# Tuning a minibinder against a Thalassomonas TlpA family reductase

The target, a TlpA family protein disulfide reductase from Thalassomonas, or possibly one domain of it: MSKLFAVCCYLYLATWAVSAYAEKVTPTDELARQLEQHTGKVIYLDFWASWCGPCRKSFPWLSKMQTQYQQQGFVVLSVNLDHNKQFADEFLQQLAADFPVIYDPRGELMKQYKIKGMPSSFLFDRSGSIISRHAGFSEKKIPLYEQEIANALTR

The starting design, a minibinder of 79 residues: MSLAELLEEEMEEGEYDEDEIKEYLEERYEDPETLEEYKEFYRKRFPGLEDKQINFLMYLTVNEDSLKKLIKILEKYEQ

Modelled complex:
């Protein structure tokens, strides 16, 4: 009787431990954590992939914006859509990008944000509201992108 | 299956019009020099594609309804 109860309790506790361990951090949960960590900052959220031509041009600009504005409370966050993480990592290494990357290989964040093309970006003001959205990246529009960032930083 | 074959299969199944794709890309990108620069990136990234296949690939990257299709094509190609 007591040995049977001990075995059942052990199996029950082990089942709970497996369930708790199997509860992985999703890309959605990770983005929520990053947004919370940067409460009160202006956040530039960029969706990208290694196979995205314009993303190779946007990354040096994003790194420049982070360096230029970080002391005023500006942060770049990124979401990677590659199915194969190795391609994303090679892309990051080639471009020497060091802002946070959330890997979304199953497209949870892509679906949640209704991504309409690559790259896609969202600018959050200091209150956490999305105040600008862009699909694509054009070097000729950099003055527009920078003005939106500067305006968000002063508001 | 080659990337060219995967792109052609999707172009046929989805009934995509080559001229409509070309027009869309010309509107989507601000000027011809910028558009040609991105085409050259794809020519180098995926050697052996014809211009129509490059245009279709680019269309799938920037069109609202098609990004998921491109991701599936690339998954099959990269297997």
């Amino acid at each position: 009787m007591s040995k049977l109860f001990a075995v059942c309790c052990y199996l029950y506790l082990a089942t709970w431990a497996v369930s708790a361990y199997a509860e992985k951090v999703t890309p959605t949960d990770e983005l929520a954590r990053q947004l919370e960590q940067h409460t009160g900052k202006v956040i530039y959220l960029d969706f990208w992939a290694s196979w995205c031509g314009p993303c190779r041009k946007s990354f040096p600009w994003l790194s420049k914006m982070q360096t230029q504005y970080q002391q005023q409370g500006f942060v770049v966050l990124s979401v990677n859509l590659d199915h194969n993480k190795q391609f994303a990592d090679e892309f990051l290494q080639q471009l020497a990008a060091d802002f946070p990357v959330i890997y979304d290989p199953r497209g949870e964040l892509m679906k949640q944000y209704k991504i309409k093309g690559m790259p896609s970006s969202f600018l959050f003001d200091r209150s956490g509201s999305i105040i600008s959205r862009h699909a694509g990246f054009s070097e000729k529009k950099i003055p527009l992108y920078e003005q939106e960032i500067a305006n968000a930083l002063t508001r | 299956m080659s990337l060219a074959e995967l792109l052609e299969e999707e172009m046929e199944e989805g009934e995509y019009d080559e001229d409509e794709i070309k027009e869309y890309l010309e509107e989507r990108y601000e000027d011809p020099e910028t558009l040609e620069e991105y085409k050259e990136f794809y020519r180098k990234r995926f050697p052996g594609l014809e211009d129509k296949q490059i245009n279709f690939l680019m269309y799938l990257t920037v069109n609202e309804d098609s990004l998921k299709k491109l991701i599936k094509i690339l998954e099959k190609y990269e297997q």

The site centred on target residues W51, C52, G53 and P54. Binder helix 3 lay against this stretch and reached target R56 and K57. Helix 5 rested on target W51, M110, I115 and M118 and extended to H83 and F87, while the binder loop before it ran alongside target K116.

All structures and binding outcomes here came from computation, and none was measured. Each mutant was made from the template, meaning the best design up to that point, which at first was the starting design.

## Helix 3 and the loop beside target K116

Benchmarked against the template, the E37Q+N63W mutant ranked lower for predicted binding. Binder E37, in helix 3, had formed a salt bridge with target K57, which neutral glutamine cannot do. Loop residue N63 had only grazed target K116. The mutant had no reliable pose, so either the missing charge or the bulky tryptophan could have been responsible.

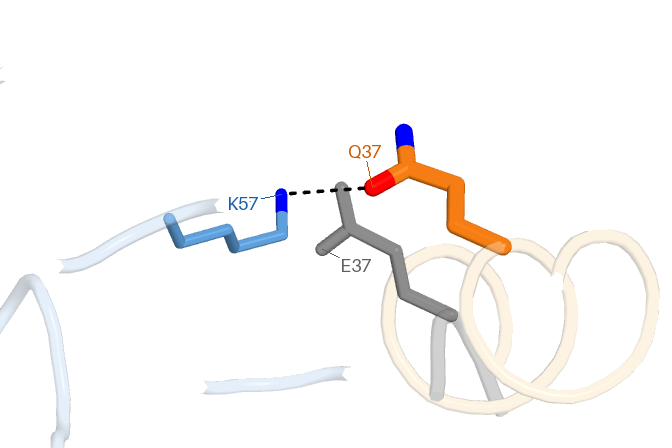
E37Q is shown near target K57, with the old side chain in gray, the new one in orange and the target in blue. Dashes in these pictures mark polar contacts in a single prediction; a bond that most other predictions lack is treated as absent in the text.

The complex between the target and the D31E+E64Q mutant was predicted to be about as tight as the template's. At binder loop position 31, the longer glutamate made a new salt bridge with target K140. Q64 still rested against target K116 but lacked the backbone hydrogen bond of E64. Gain and loss may have cancelled, and the template was unchanged.

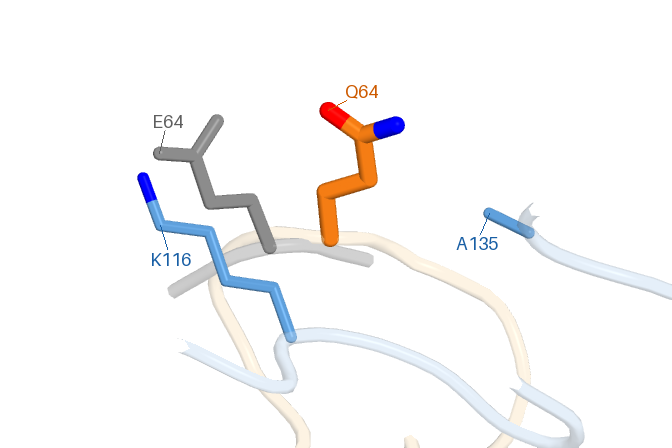
E64Q is shown with target K116 and A135.

Bearing L7I+F41Y+E64S+S66N, the binder was expected to bind less strongly. Binder L7 and S66 had made no lasting target contact, whereas E64 had met target K116, and F41 in helix 3 had covered target C52, G53 and R56. An added hydroxyl may have suited that snug spot poorly, but with several mutations and no dependable pose, the cause stayed open.

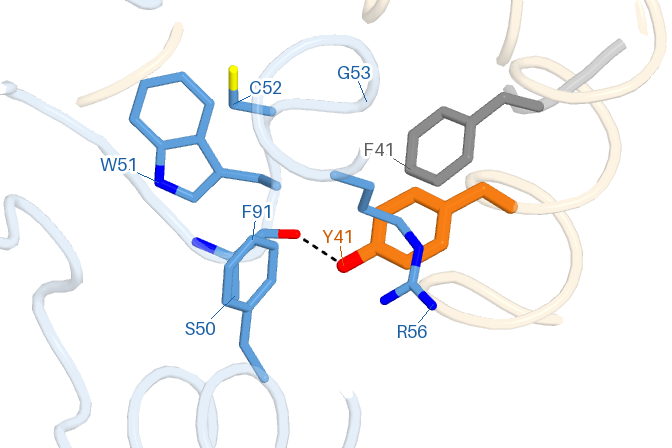
F41Y is shown with target S50, W51, C52, G53, R56 and F91.

## Around target W51 and P54

Against the template, R45L+L74H ranked lower for predicted binding. Binder R45, in helix 3, had only brushed target S50, while L74 in helix 5 had lain against target W51. No trustworthy pose emerged. Histidine is more polar than leucine and may have made a poorer partner for the indole ring.

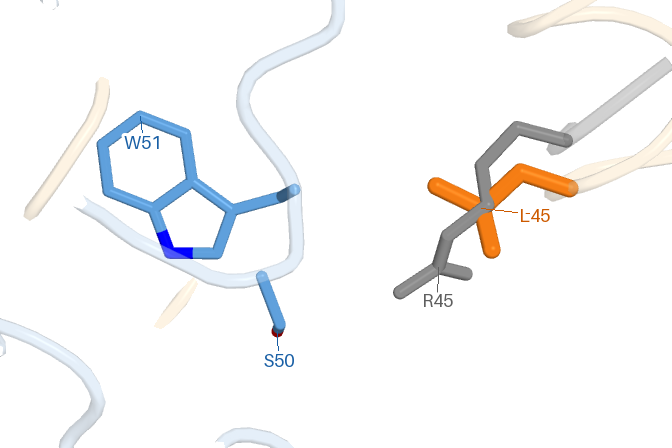
R45L is shown with target S50 and W51.

The complex with R45Y+L74Y was also predicted to be looser than the template's. The same binder positions, beside target S50 and W51, now held large rings tipped with hydroxyls. Crowding or a buried polar group could have been the trouble, though the pose was too uncertain to tell.

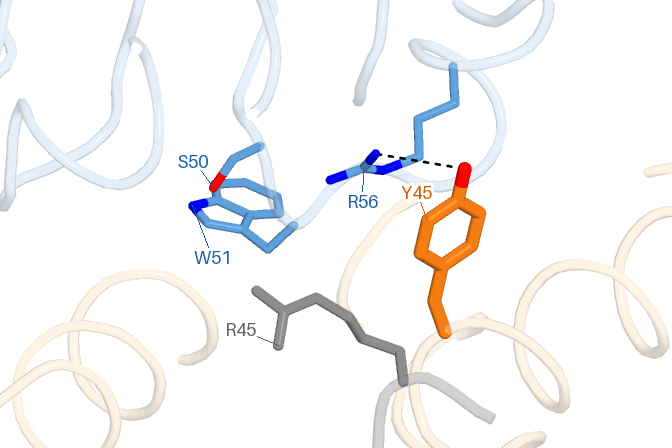
R45Y is shown with target S50, W51 and R56.

Bearing R28Y+Y38M, the binder was predicted to bind more strongly, and it became the template. In helix 2, binder R28 had skimmed target A135 and G136, and Y28 lightly touched P54, M118, G136 and F137. An aromatic ring plausibly suited this largely nonpolar patch better than a charge. In helix 3, M38 kept the tyrosine's contacts with target G53, P54 and K57, while binder E64 stopped leaning on target K116. Neither mutation could be credited alone.

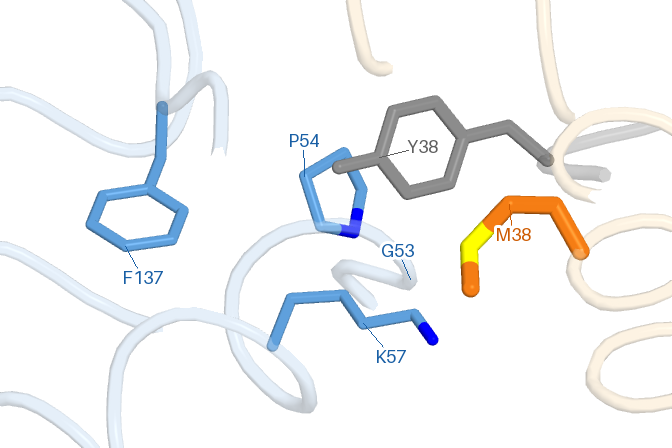
Y38M is shown with target G53, P54, K57 and F137.

Benchmarked against this template, M38E+L67W+L74F+Q79N ranked higher for predicted binding, and all four mutations were carried forward. In helix 5, binder L67 had contacted target W51 and the stretch from I115 to M118. W67 kept these contacts, reached target L81 and M110, and hydrogen-bonded to the I115 backbone. Tryptophan can do both jobs because its broad nonpolar ring carries an NH donor. Binder E38 traded the methionine's packing for a salt bridge with target K57, F74 stayed on W51, and N79 remained at the fringe of H83.

The rest of the interface shifted too. Binder E78 gained contact with target D82 and hydrogen bonds to the H83 and N84 backbone. Binder Y29 left target P54, and binder Y42 and T61 lost their hydrogen bond and packing, respectively, with W51. The gain could be assigned only to the whole set.

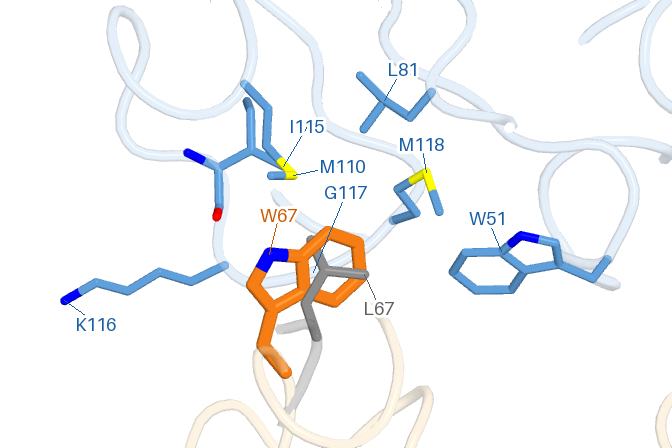
L67W is shown with target W51, L81, M110, I115, K116, G117 and M118.

## Helix 5 and the loop around target H83

The complex with L70K+E75N was predicted to be far looser than the template's, and it had no credible pose. In helix 5, binder L70 had rested on target W51 and E75 on H83. Lysine probably brought a charge into the nonpolar cluster around the indole, where shedding water is costly, although the shorter N75 may have contributed.

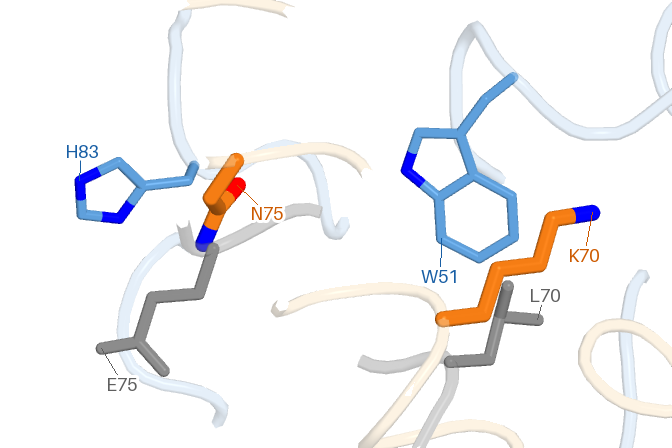
L70K and E75N are shown with target W51 and H83.

Bearing E38V+Y42E+E75P+N79D, the binder was expected to bind far less strongly. No pose could be trusted, but several liabilities were plausible. Valine could not keep binder E38's salt bridge with target K57. Glutamate replaced Y42, which had covered target G53 and hydrogen-bonded to its backbone. Proline may have disrupted helix 5 opposite target H83, a residue that binder N79 had scarcely reached.

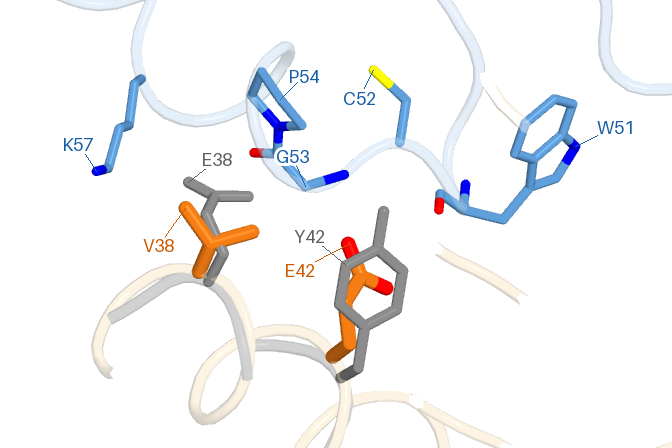
Y42E and E38V are shown, with the mutant laid onto the template's pose, beside target W51, C52, G53, P54 and K57.

Compared with the template, E38Y+E64R ranked lower for predicted binding. Binder Y38 lay against target G53, P54 and K57 in place of the salt bridge, and Y42 regained its hydrogen bond to the target W51 backbone. R64 made only glancing contact with target K116 and A135. A positive charge near that lysine may have been unfavorable, but its effect was not separated from that of the lost bridge.

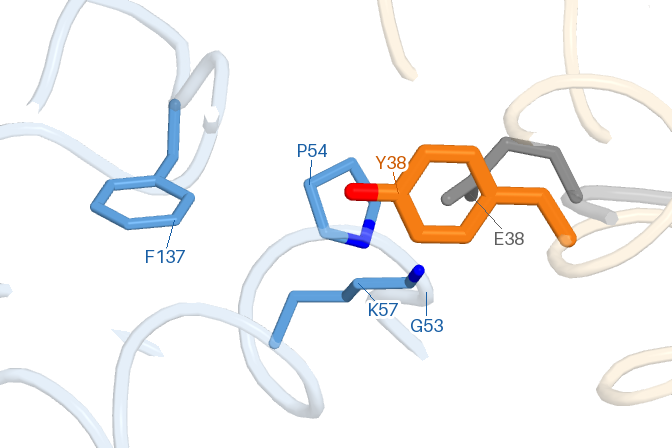
E38Y is shown with target G53, P54, K57 and F137.

The complex with L70I+F74M was predicted to be tighter, and this mutant became the template. Both helix 5 positions stayed on target W51. Meanwhile, binder T61 returned to that residue and Y42 recovered its hydrogen bond to the W51 backbone. Branched isoleucine and flexible methionine may together have let the binder settle more closely around the ring while keeping its surroundings nonpolar.

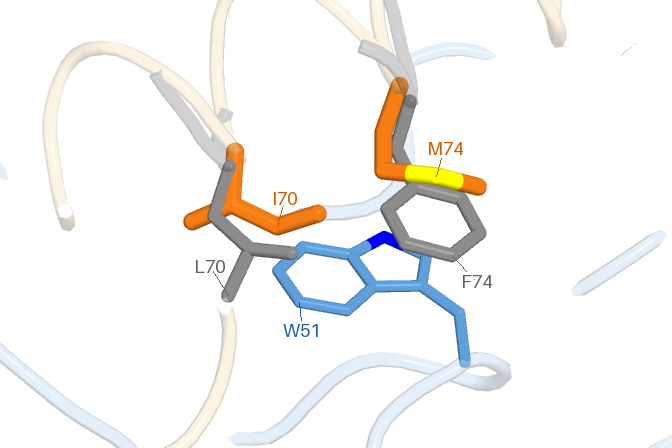
F74M and L70I are shown with target W51.

Bearing M74K+E78L, the binder was predicted to bind far less strongly and gave no reliable pose. Lysine put a charge where binder M74 had met target W51. Binder E78, near the end of helix 5, had contacted target D82 and F87 and hydrogen-bonded to the H83 and N84 backbone. A leucine side chain cannot accept hydrogen bonds, so either mutation could have been costly.

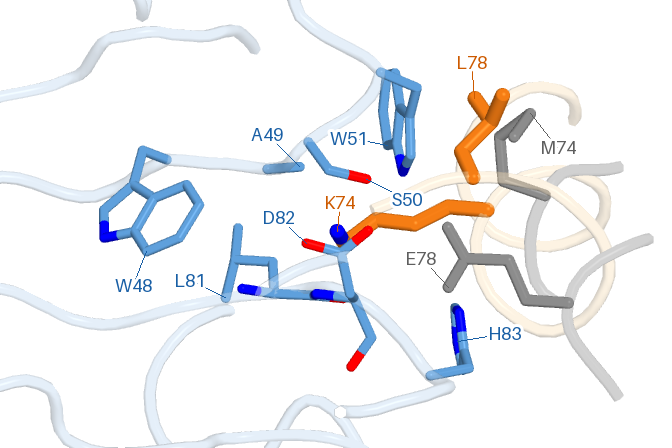
E78L and M74K are shown, with the mutant laid onto the template's pose, beside target W48, A49, S50, W51, L81, D82 and H83.

Benchmarked against the template, E64K+E78V ranked far lower for predicted binding. Binder V78 touched target H83, N84 and F87 but made none of the glutamate's hydrogen bonds, and binder R45 lost its contact with F87. K64, like E64, only brushed target K116. The hydrogen bonds of E78 seemed to be worth more than any repulsion from nearby target D82, although the charge reversal at 64 may have shared the blame.

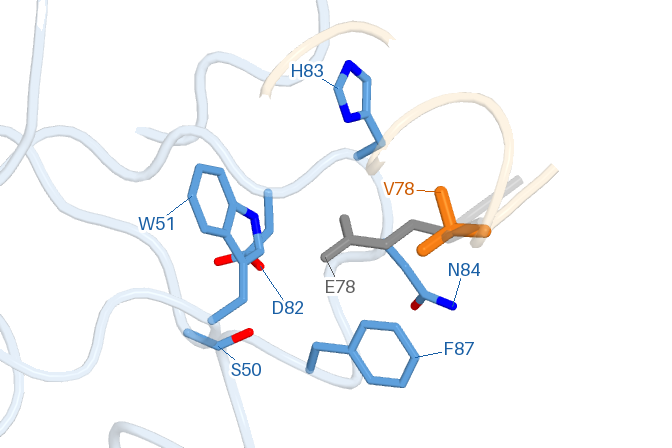
E78V is shown with target S50, W51, D82, H83, N84 and F87.

The complex with E64S+W67M was predicted to be about as tight as the template's, which stayed in place. Binder S64 remained marginal to target K116. M67 kept target M110 and the I115 to M118 stretch but gave up W51, L81 and the hydrogen bond to I115. Binder R45 also left target F87. A new backbone hydrogen bond between binder T61 and target M118 may have compensated. Tryptophan at 67 thus appeared replaceable, despite its reach.

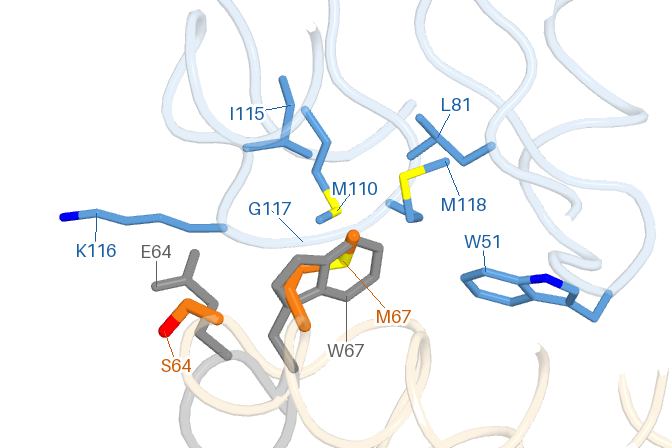
W67M and E64S are shown with target W51, L81, M110, I115, K116, G117 and M118.

## Helix 3 over target G53

Bearing Y42I+E75H, the binder was expected to bind less strongly. Binder Y42 had covered target G53 and hydrogen-bonded to the backbone of W51 and G53, whereas I42 only just reached W51. H75 kept the contact with target H83, and binder Y77 gained one with F87. The lost tyrosine interactions were the likelier cause, since glycine leaves backbone exposed for a ring and hydroxyl to approach.

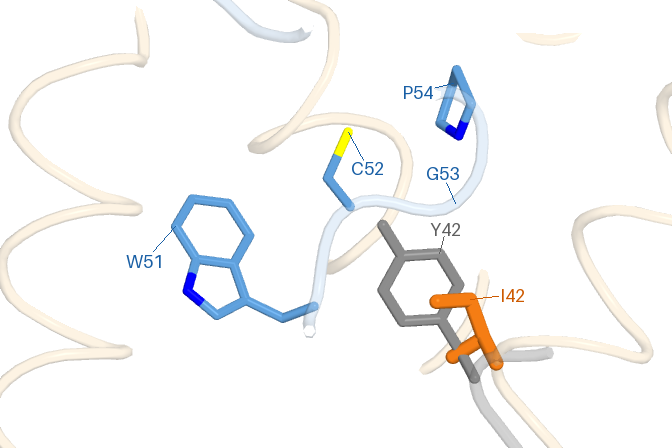
Y42I is shown with target W51, C52, G53 and P54.

Against the template, E38Y+R45L ranked about equally for predicted binding and was not adopted. Binder Y38 again exchanged the salt bridge for packing on target G53, P54 and K57. L45 grazed target S50 and W51 instead of reaching F87, which binder Y77 now contacted. Both mutations had appeared in lower-ranked mutants, so their tolerance here cast suspicion on their earlier partners, E64R and L74H, although the templates differed.

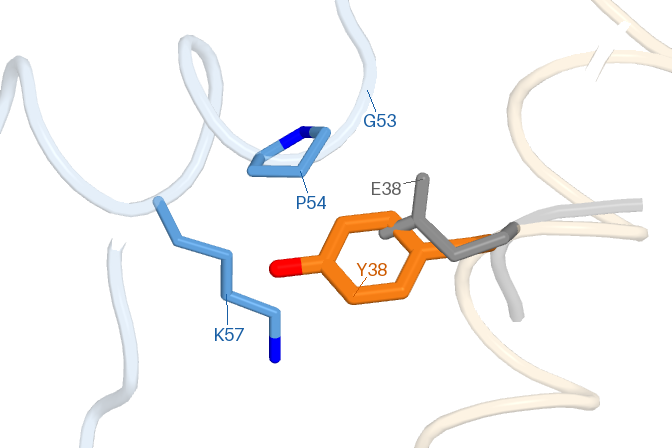
E38Y is shown with target G53, P54 and K57.

The complex with Y42F+E64L was predicted to be looser than the template's. Binder F42 still covered target G53 but, lacking a hydroxyl, made no hydrogen bonds to the backbone there. L64 settled on target G117 and A135. Binder Y28 and V62 gained contact with target P54, and Y28 hydrogen-bonded to the F137 backbone. However, the pairings of binder E37, F41 and W67 with target K57, G53 and W51, respectively, were lost. The hydroxyl probably helped to position helix 3, though L64 may also have driven the shift.

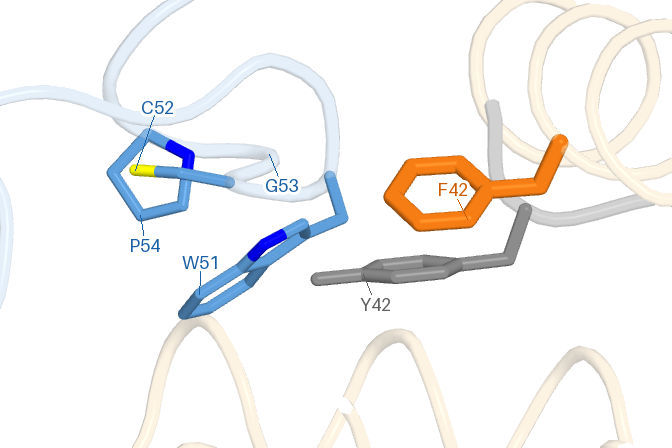
Y42F is shown with target W51, C52, G53 and P54.

Bearing E38F+M74L, the binder was predicted to bind far less strongly. Binder F38 lay on target G53, R56 and K57, without the salt bridge or the P54 contact, and L74 stayed on W51. Binder E75 gained a hydrogen bond to target H83, but E78 lost its bond to the H83 backbone and drew away from D82. These changes did not fully explain so large a drop, since similar residues had been tolerated at both positions.

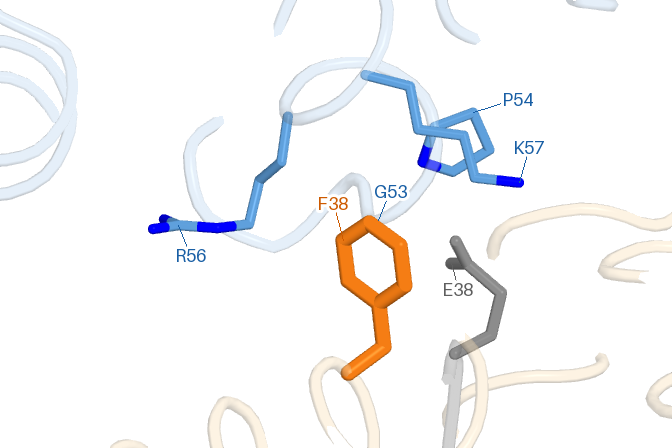
E38F is shown with target G53, P54, R56 and K57.

Benchmarked against the template, E38Q+E75R ranked higher for predicted binding and was carried forward. Binder Q38 gave up the salt bridge with target K57, but it rested on G53 and P54 and hydrogen-bonded to the G53 backbone. In helix 5, R75 kept the contact with target H83 and added a hydrogen bond to the R106 backbone. Unlike glutamate, both side chains can donate to backbone carbonyls, which may explain their joint benefit.

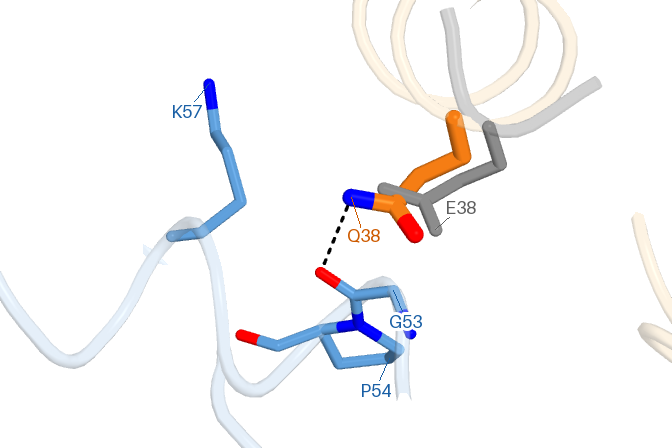
E38Q is shown with target G53, P54 and K57.

## The whole interface

The E38Q+E75R mutant was the best design overall. It ranked far above the start for predicted binding, and its interface was modelled with confidence. Relative to the start, it carried R28Y+Y38Q+L67W+L70I+L74M+E75R+Q79N.

Its sequence: MSLAELLEEEMEEGEYDEDEIKEYLEEYYEDPETLEEQKEFYRKRFPGLEDKQINFLMYLTVNEDSWKKIIKIMRKYEN

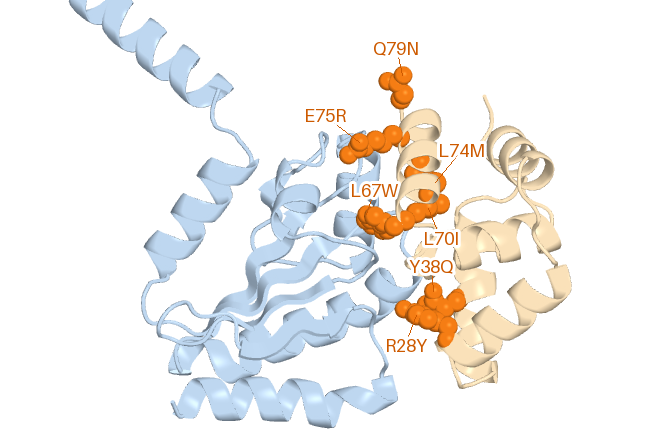
The final complex is shown with the target in pale blue, the binder in pale orange and the side chains that differ from the start as orange spheres.

Because mutations came in groups, the preferences at single positions remained inferences. The predictions favored a nonpolar collar around target W51, formed by binder T61, W67, I70, I71 and M74, with methionine a possible alternative at 67. Mutants with lysine at 70 or 74, or with histidine or tyrosine at 74, all fared worse.

Around that collar, the predictions favored side chains that hydrogen-bond to the target backbone: binder Y42 to target W51 and G53, Q38 to G53, R75 to R106, and E78 to H83 and N84. They also supported keeping binder F41 over target G53 and R56, and E37 paired with target K57, whereas a second salt bridge from position 38 was dispensable. The changes they argued against were removing the hydroxyl at binder position 42, placing a nonpolar residue at 78 and, less certainly, putting a positive charge at 64 beside target K116.